# A nanobody against a bacterial DinB family protein

The nanobody covered two helices of the target, a bacterial DinB family protein, and the long loop between them. This surface mixed hydrophobic side chains with charged ones, many of them acidic. Nothing was measured for binding, and every structure and effect described here came from a predictive model.

Target sequence: MNELASHLKQIQRAFEGEAWHGPSLMEALDGVDCHMAKRHHVQGVHSIWEIALHTVAWKRAVTHWLESREFTVDEADNFPKPEEGDDAEWEHVLNALRVAQAELLAVVARLTNEKLYQSPPGRETVYSDYLFGIVHHDLYHAGQISLLKKAAQVEFSGGGIK

Starting nanobody: QVQLVESGGGLVQAGGSLRLSCAASGSRIYIADIGWYRQAPGKQRELVAAITIGGIIEYADSVKGRFTISRDNAKNTVYLQMNSLKPGDTAVYYCNLERWGVKGTEDYWGQGTQVTVSS

Predicted starting complex, target first:
Amino acid sequence: MNELASHLKQIQRAFEGEAWHGPSLMEALDGVDCHMAKRHHVQGVHSIWEIALHTVAWKRAVTHWLESREFTVDEADNFPKPEEGDDAEWEHVLNALRVAQAELLAVVARLTNEKLYQSPPGRETVYSDYLFGIVHHDLYHAGQISLLKKAAQVEFSGGGIK
Amino acid sequence: QVQLVESGGGLVQAGGSLRLSCAASGSRIYIADIGWYRQAPGKQRELVAAITIGGIIEYADSVKGRFTISRDNAKNTVYLQMNSLKPGDTAVYYCNLERWGVKGTEDYWGQGTQVTVSS
Repeated sequence: MNELASHLKQIQRAFEGEAWHGPSLMEALDGVDCHMAKRHHVQGVHSIWEIALHTVAWKRAVTHWLESREFTVDEADNFPKPEEGDDAEWEHVLNALRVAQAELLAVVARLTNEKLYQSPPGRETVYSDYLFGIVHHDLYHAGQISLLKKAAQVEFSGGGIK
Repeated sequence: QVQLVESGGGLVQAGGSLRLSCAASGSRIYIADIGWYRQAPGKQRELVAAITIGGIIEYADSVKGRFTISRDNAKNTVYLQMNSLKPGDTAVYYCNLERWGVKGTEDYWGQGTQVTVSS
């Protein structure tokens, strides 16, 4: 059994599909334009735009951990809020997400099965747990995005009920 | 068009402090990776500090603990606070914005600001 190949497959499926149990992250983002992405459709819940940038950040963080790179996180930017975002800026966000995914996959592909049970210096969490974590993170937020799209559809239908 | 304008450079004595600013227009900084680079005469441009989408921050080993990068998304401006400056920090400092379009990576650079640290 090639455990690394299983991780790579799950990381790819959680991001692009074809997941068994629901939409992948990019499938959930399909059809989201800049207006839908910016709006706070549910009180107290991040917008789709904020969630998308958050997922970029965490793919980057896992990539850094896997490369043993030293970094810090500015928690004030963990869910960045758009001030004014147009379709071009939204496209850049989606491309940043695709690039972050590709960089993550490249680093994971260079690991060995032995490395999966090792930890970054000074941490107890093993690399395989970070790889499971990023799959869970994509699916968790894909679920949130799917709900927010439904909320947006209700707003449109409520405003246009004949 | 994306434009980056650096400011805040100058002459300072060793041990002193400066704060650089990079004001961006034509792109929002929260959807991009922003970096400070420096280039001394006859040397290659090197990364000093970076702040990425979602607040991931890295520093070059030579400035770690002395320099702090931050950004103000509302002002669309990135800062580099430089403390405990050394003559070896003398360089032109450049701001870089990196984002990703359909055609690939897009890189934008400012014109630079001179920092000179006297002994």

Residues were numbered sequentially along each chain, without an antibody numbering scheme. All substitutions were in the nanobody. Each mutant was built on and compared with the reference, meaning the best design up to that point.

## CDR1 and its neighbouring loops

The first mutant combined Y30R and G55D. In CDR1, Tyr30 had rested against target Trp49, Leu53 and Pro82, while Gly55 in CDR2 had made a backbone-to-backbone hydrogen bond with target Asp74. The mutant came out far behind in the prediction and had no reliable docked structure. Arginine may have suited the hydrophobic patch poorly, or the new aspartate may have been repelled by the target's acidic loop.

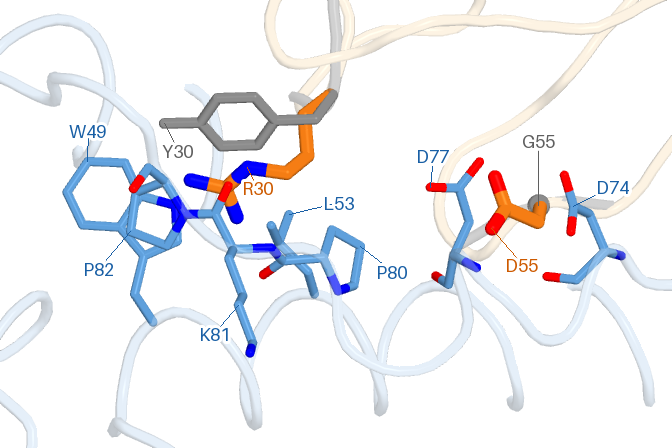
Y30R and G55D overlaid on the reference pose near target Trp49, Leu53, Asp74 and Pro82, with old side chains gray, new ones orange and target residues blue. In every panel, a dashed line is a polar contact in that particular model; only those that persist from model to model count as bonds in the text.

Y30W, I53W and W100D changed all three CDRs. Besides Tyr30, they replaced Ile53, which lay on target Leu53 and Val56, and Trp100, which covered target Asn95, Ala96 and Val99 and hydrogen-bonded through backbone to His92 and Asn95. This was a much poorer predicted binder, with no dependable placement. Crowding by the new tryptophans and loss of hydrophobic cover at position 100 were both plausible causes.

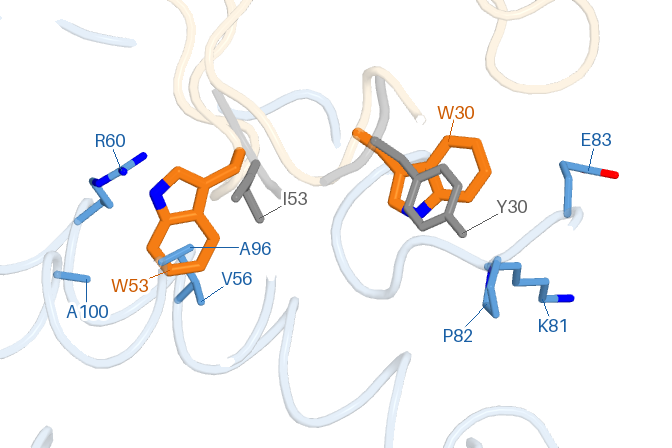
Y30W and I53W overlaid on the reference pose beside target Val56, Arg60, Pro82 and Ala96.

Y30N removed the same tyrosine ring, this time alongside G54D. Gly54 had only grazed target Ala57 and the loop around Asp74, Asp77 and Asn78. The pair underperformed severely in silico, leaving the binding mode uncertain. Asparagine offered little nonpolar surface, and aspartate may have lacked room where glycine had sat.

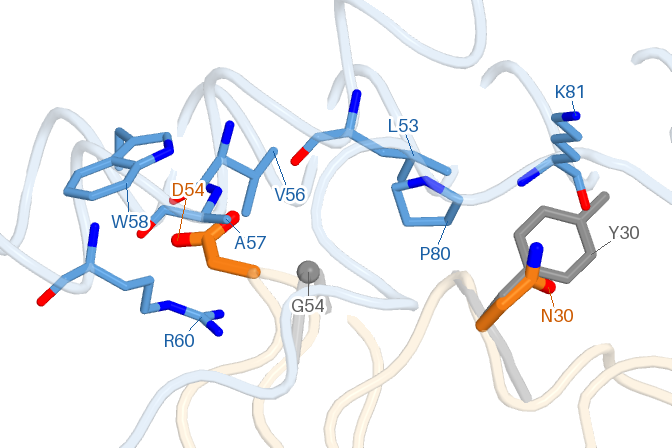
Y30N and G54D overlaid on the reference pose near target Leu53, Ala57 and Pro80.

R28Y and Y30M replaced Arg28, which leaned on target Glu83, and the Tyr30 ring on the hydrophobic patch. Together they were expected to hurt greatly, and no convincing complex emerged. Methionine may have been a poor stand-in for a flat ring, although removing a positive charge beside target glutamates could also have mattered.

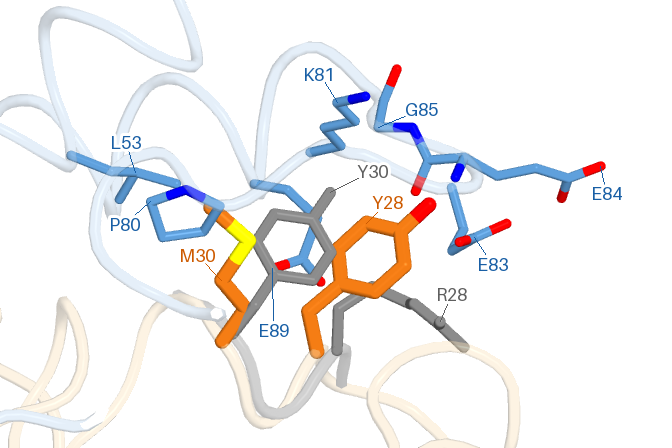
R28Y and Y30M overlaid on the reference pose near target Leu53, Glu83 and Glu89.

## The helix faces under CDR3 and CDR2

G101P altered a CDR3 glycine whose backbone had hydrogen-bonded to target Asn95. The prediction put this mutant far behind, without a trustworthy pose. Proline restricts the backbone and lacks an amide hydrogen, which the loop, with the neighbours it then had, apparently could not accommodate.

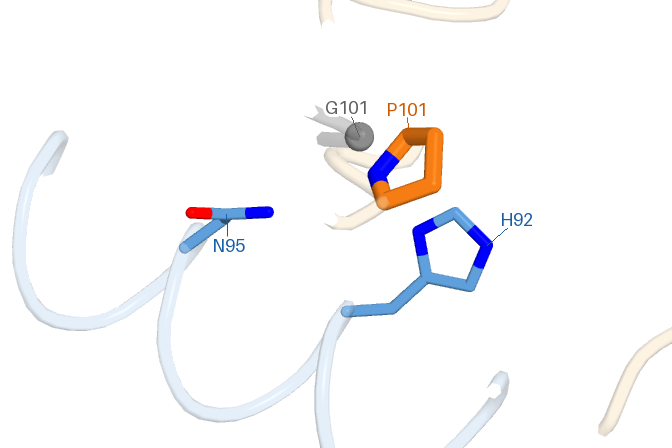
G101P overlaid on the reference pose beside target His92 and Asn95.

E106R reversed the charge of a CDR3 residue that had just brushed target His92. It proved a far poorer predicted binder and could not be placed with confidence. So slight an original contact did not explain the loss.

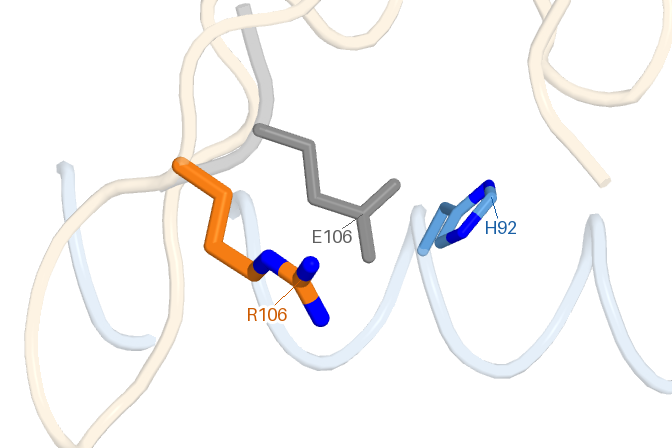
E106R beside target His92.

I53W was then tested alone, enlarging the side chain that sat on target Leu53 and Val56. In silico it underperformed by a wide margin, with no settled docking. The indole was probably too bulky for this spot, and this substitution could by itself have accounted for the earlier triple mutant's result.

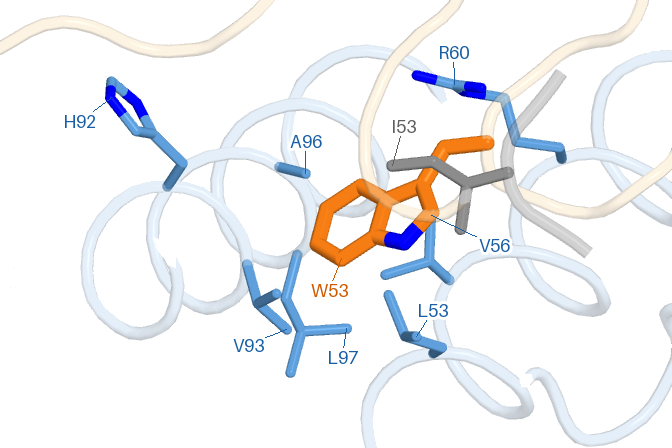
I53W overlaid on the reference pose among target Leu53, Val56, Arg60 and Ala96.

I56L and W100F both kept hydrophobic character. Ile56 had touched target Ala61, His64 and Phe71, and Trp100 had lain across Asn95, Ala96 and Val99. The mutant came out ahead in the prediction and became the reference. Leu56 kept target Ala61 and Phe71 and traded His64 for Ala57, Arg60 and Val73. Phe100 covered the same residues as tryptophan and retained the backbone bond to His92, though not to Asn95. Hydrogen bonds from nanobody Glu58 to target His64 and from nanobody Arg99 to target His92 also disappeared. Better nonpolar fit may have outweighed these losses, but neither substitution could be credited separately.

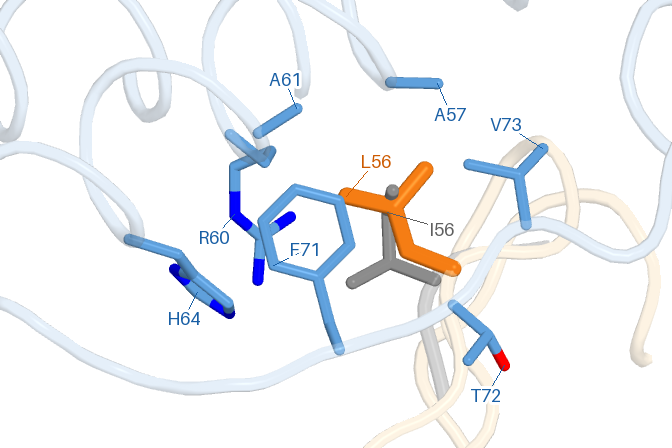
I56L among target Ala57, Arg60, Ala61, His64, Phe71 and Val73.

## The target's long loop and the interface rim

G54D and I57L changed two CDR2 residues that now both made backbone hydrogen bonds, Gly54 with target Asn78 and Ile57 with target Thr72. The combination was expected to hurt badly and gave no credible pose. Leucine could in principle have kept the backbone pairing, so suspicion fell on Asp54, though it was never tested alone.

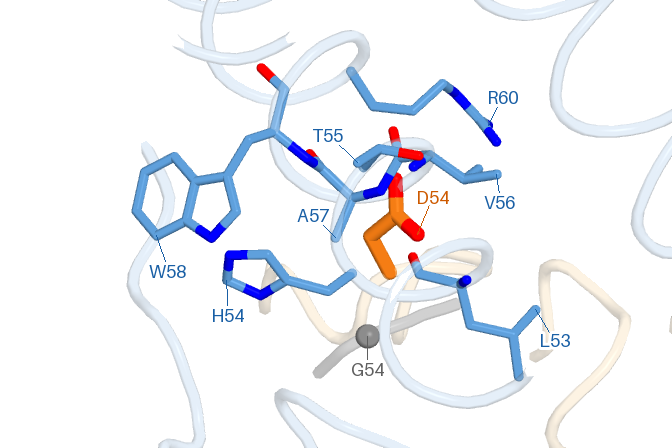
G54D overlaid on the reference pose against target Leu53, Val56, Ala57 and Arg60.

R28K, L56I and V102R came as a set. Arg28 had lain against target Glu83 and Glu89 and formed a salt bridge with Glu84, Leu56 had occupied the patch around target Ala61 and Phe71, and Val102 had touched target Glu91. The mutant finished about level in the prediction, so the reference stayed. Lys28 kept the Glu84 bridge, Arg102 paired with Glu91, and Ile56 regained His64 while losing Ala57 and Val73. Nanobody Glu58 recovered its hydrogen bond, but Gly54 and Asn73 lost theirs to target Asn78 and Asp77. Gains and losses may have cancelled.

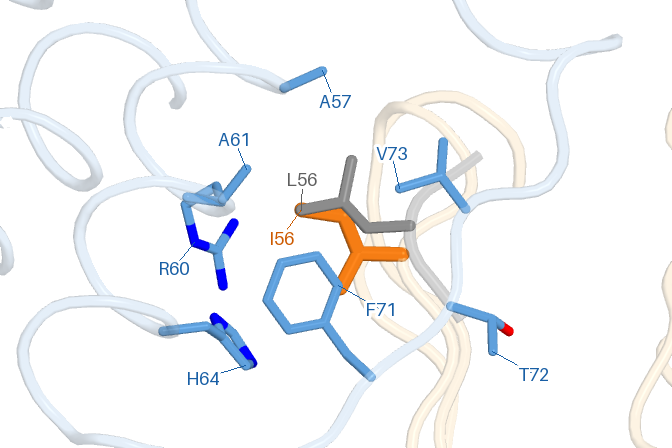
L56I among target Ala57, Arg60, Ala61, His64 and Phe71.

Y30T, L56I and I57F followed. In this reference, Tyr30 spanned target Trp49, Leu53 and Pro80 to Pro82 and hydrogen-bonded to Glu89. Leu56 sat by target Phe71, and Ile57 paired with the Thr72 backbone. The result was a much poorer predicted binder whose position was unresolved. Since Ile56 had been tolerated before, the small threonine or the bulky phenylalanine seemed likelier causes.

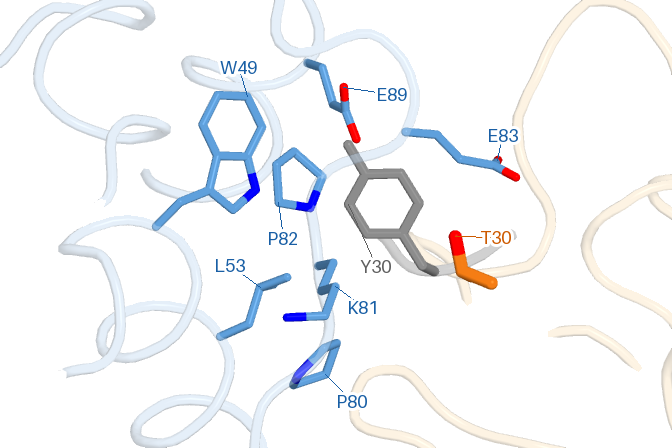
Y30T near target Trp49, Leu53, Pro82 and Glu89.

## CDR3 and CDR1 along the second helix

V102T put a hydroxyl in place of a methyl group on the valine that rested against target Glu91. It underperformed in silico and was dropped. Thr102 only skimmed target Glu91 and Asn95, while nanobody Gly54 lost its bond to Asn78 and Leu56 lost contact with Ala57. Threonine seemed to offer neither valine's packing nor arginine's charge pairing.

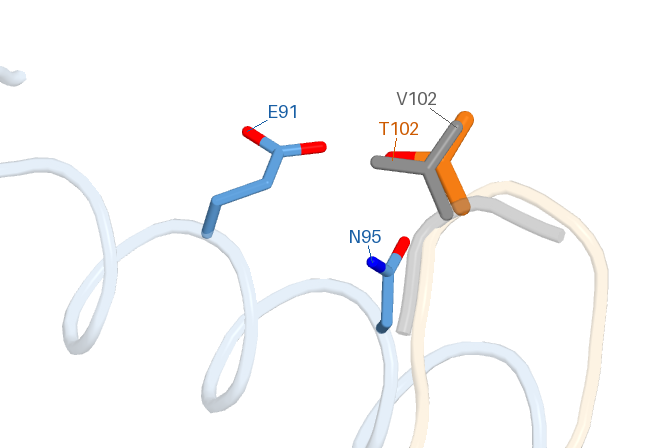
V102T beside target Glu91 and Asn95.

E98K, R99E and G101P reworked CDR3. Glu98 had no persistent target contact, Arg99 lay against target His92, and Gly101 now made only glancing contact with His92 and Asn95. This mutant outperformed the reference in silico and replaced it. Lys98 stayed clear of the target, and Glu99 hardly reached His92. Pro101 and nanobody Gly104 gained backbone hydrogen bonds to target Asn95, while Phe100 lost its bond to His92. G101P had fared very badly alone in the starting design, so the changed neighbours, including Phe100, may have allowed a loop shape compatible with proline.

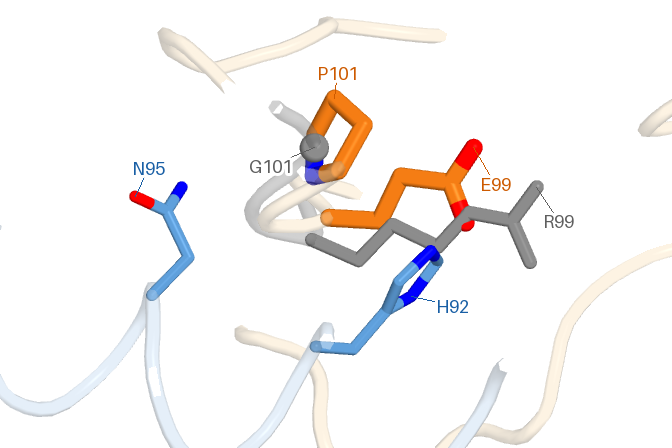
G101P and R99E beside target His92 and Asn95.

R28K was tried by itself, with Arg28 lying against target Glu83 and Glu89. It was expected neither to help nor to hurt, and arginine was retained. Lys28 kept those contacts and added a salt bridge to target Glu84, which was perhaps too exposed to contribute much.

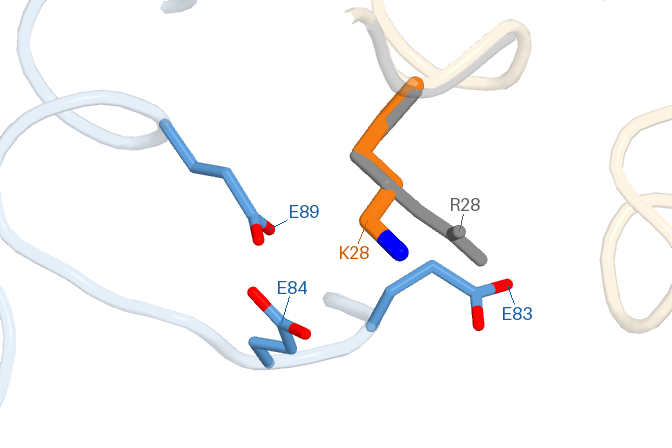
R28K near target Glu83, Glu84 and Glu89.

Y30E and F100Y changed two aromatic residues. Tyr30 had packed against target Leu53, Lys81 to Glu83 and Glu89, hydrogen-bonding to Glu89 and the Glu83 backbone. Phe100 had covered target Asn95, Ala96 and Val99. The pair came out behind in the prediction and was not kept. Glu30 made only faint contacts, and nanobody Arg28 left Glu83 for a salt bridge with Glu89. Tyr100 gained a hydrogen bond to target Arg60 but no longer packed on Asn95. Exchanging a well-seated ring for a negative charge near glutamates was the likelier cost.

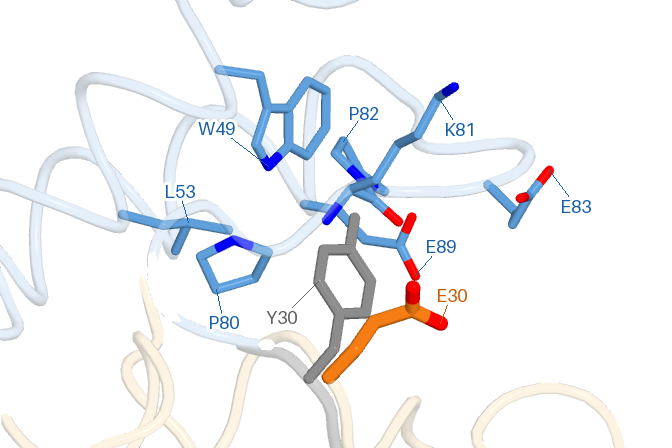
Y30E near target Leu53, Pro82, Glu83 and Glu89.

## The margins of the CDRs

T52L changed a CDR2 threonine with no lasting target contact. The mutant was a better predicted binder and became the reference. Leu52 only lightly approached target Arg60 and His64, but the hydrogen bond from nanobody Glu58 to His64 returned. The benefit may have been indirect, with leucine helping to position CDR2.

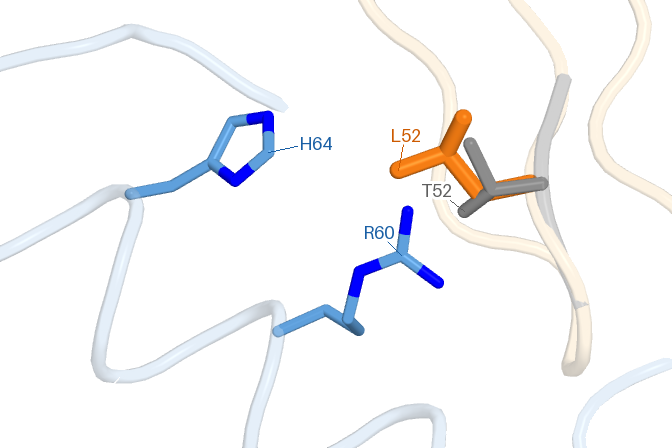
T52L near target Arg60 and His64.

R28K, I34V and T105V were all modest changes. Arg28 had touched target Glu83 and Glu89, with a salt bridge to Glu83. Ile34 had no stable target contact, and Thr105 rested on target Val99. The mutant performed on a par with the reference in silico and was not adopted. Lys28 bridged to Glu84 instead, Val34 stayed off the target, Val105 kept the Val99 contact, and nanobody Tyr30 regained its bond to the Glu83 backbone. The substitutions appeared largely to preserve the existing chemistry.

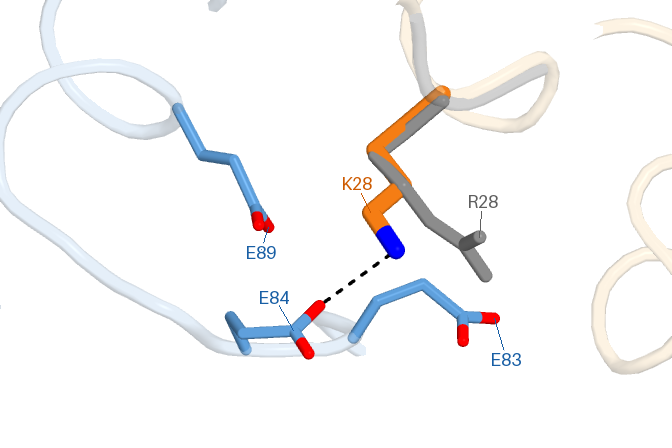
R28K beside target Glu83, Glu84 and Glu89.

## What the target wanted from a binder

The best design carried T52L, I56L, E98K, R99E, W100F and G101P. It was a far better predicted binder than the starting nanobody, with a confidently modelled interface.

Final nanobody: QVQLVESGGGLVQAGGSLRLSCAASGSRIYIADIGWYRQAPGKQRELVAAILIGGLIEYADSVKGRFTISRDNAKNTVYLQMNSLKPGDTAVYYCNLKEFPVKGTEDYWGQGTQVTVSS

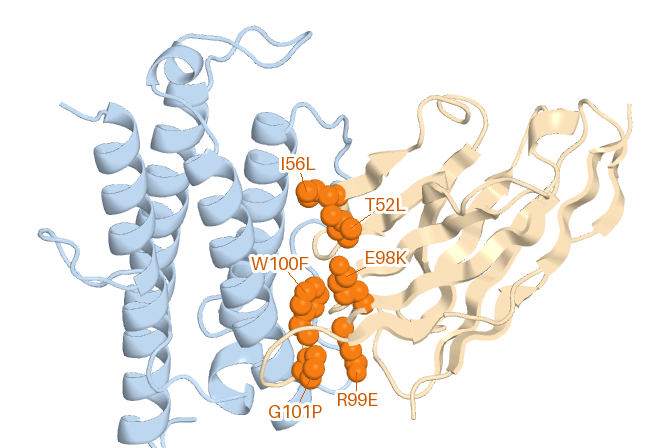
The whole final complex, with the target pale blue, the nanobody pale orange and side chains differing from the start as orange spheres.

The predictions favored well-fitted aromatic and aliphatic side chains at the core. Nanobody Tyr30 lay on target Leu53 and Pro82 and hydrogen-bonded to Glu89, and every mutant replacing it fell behind, though always with other substitutions present. Nanobody Ile31 and Ile53 also packed on target Leu53. Leucine, or possibly isoleucine, at position 56 suited the target's Ala61 and Phe71 patch, and Phe100 suited Ala96 and Val99.

Around this core, the favored design bonded the backbones of nanobody Gly54, Gly55 and Ile57 to target Asn78, Asp74 and Thr72, with Leu52 at the margin. Nanobody Asp33, Glu58 and Arg71 formed salt bridges with target Arg60, Arg69 and Asp77, and either arginine or lysine served at position 28 beside the acidic rim.

The predictions argued against tryptophan at nanobody position 53, threonine at 102 and arginine at 106, and less directly against aspartate at 54, 55 or 100. Proline at 101, bonded through its backbone to target Asn95, was favored only within the remodelled CDR3.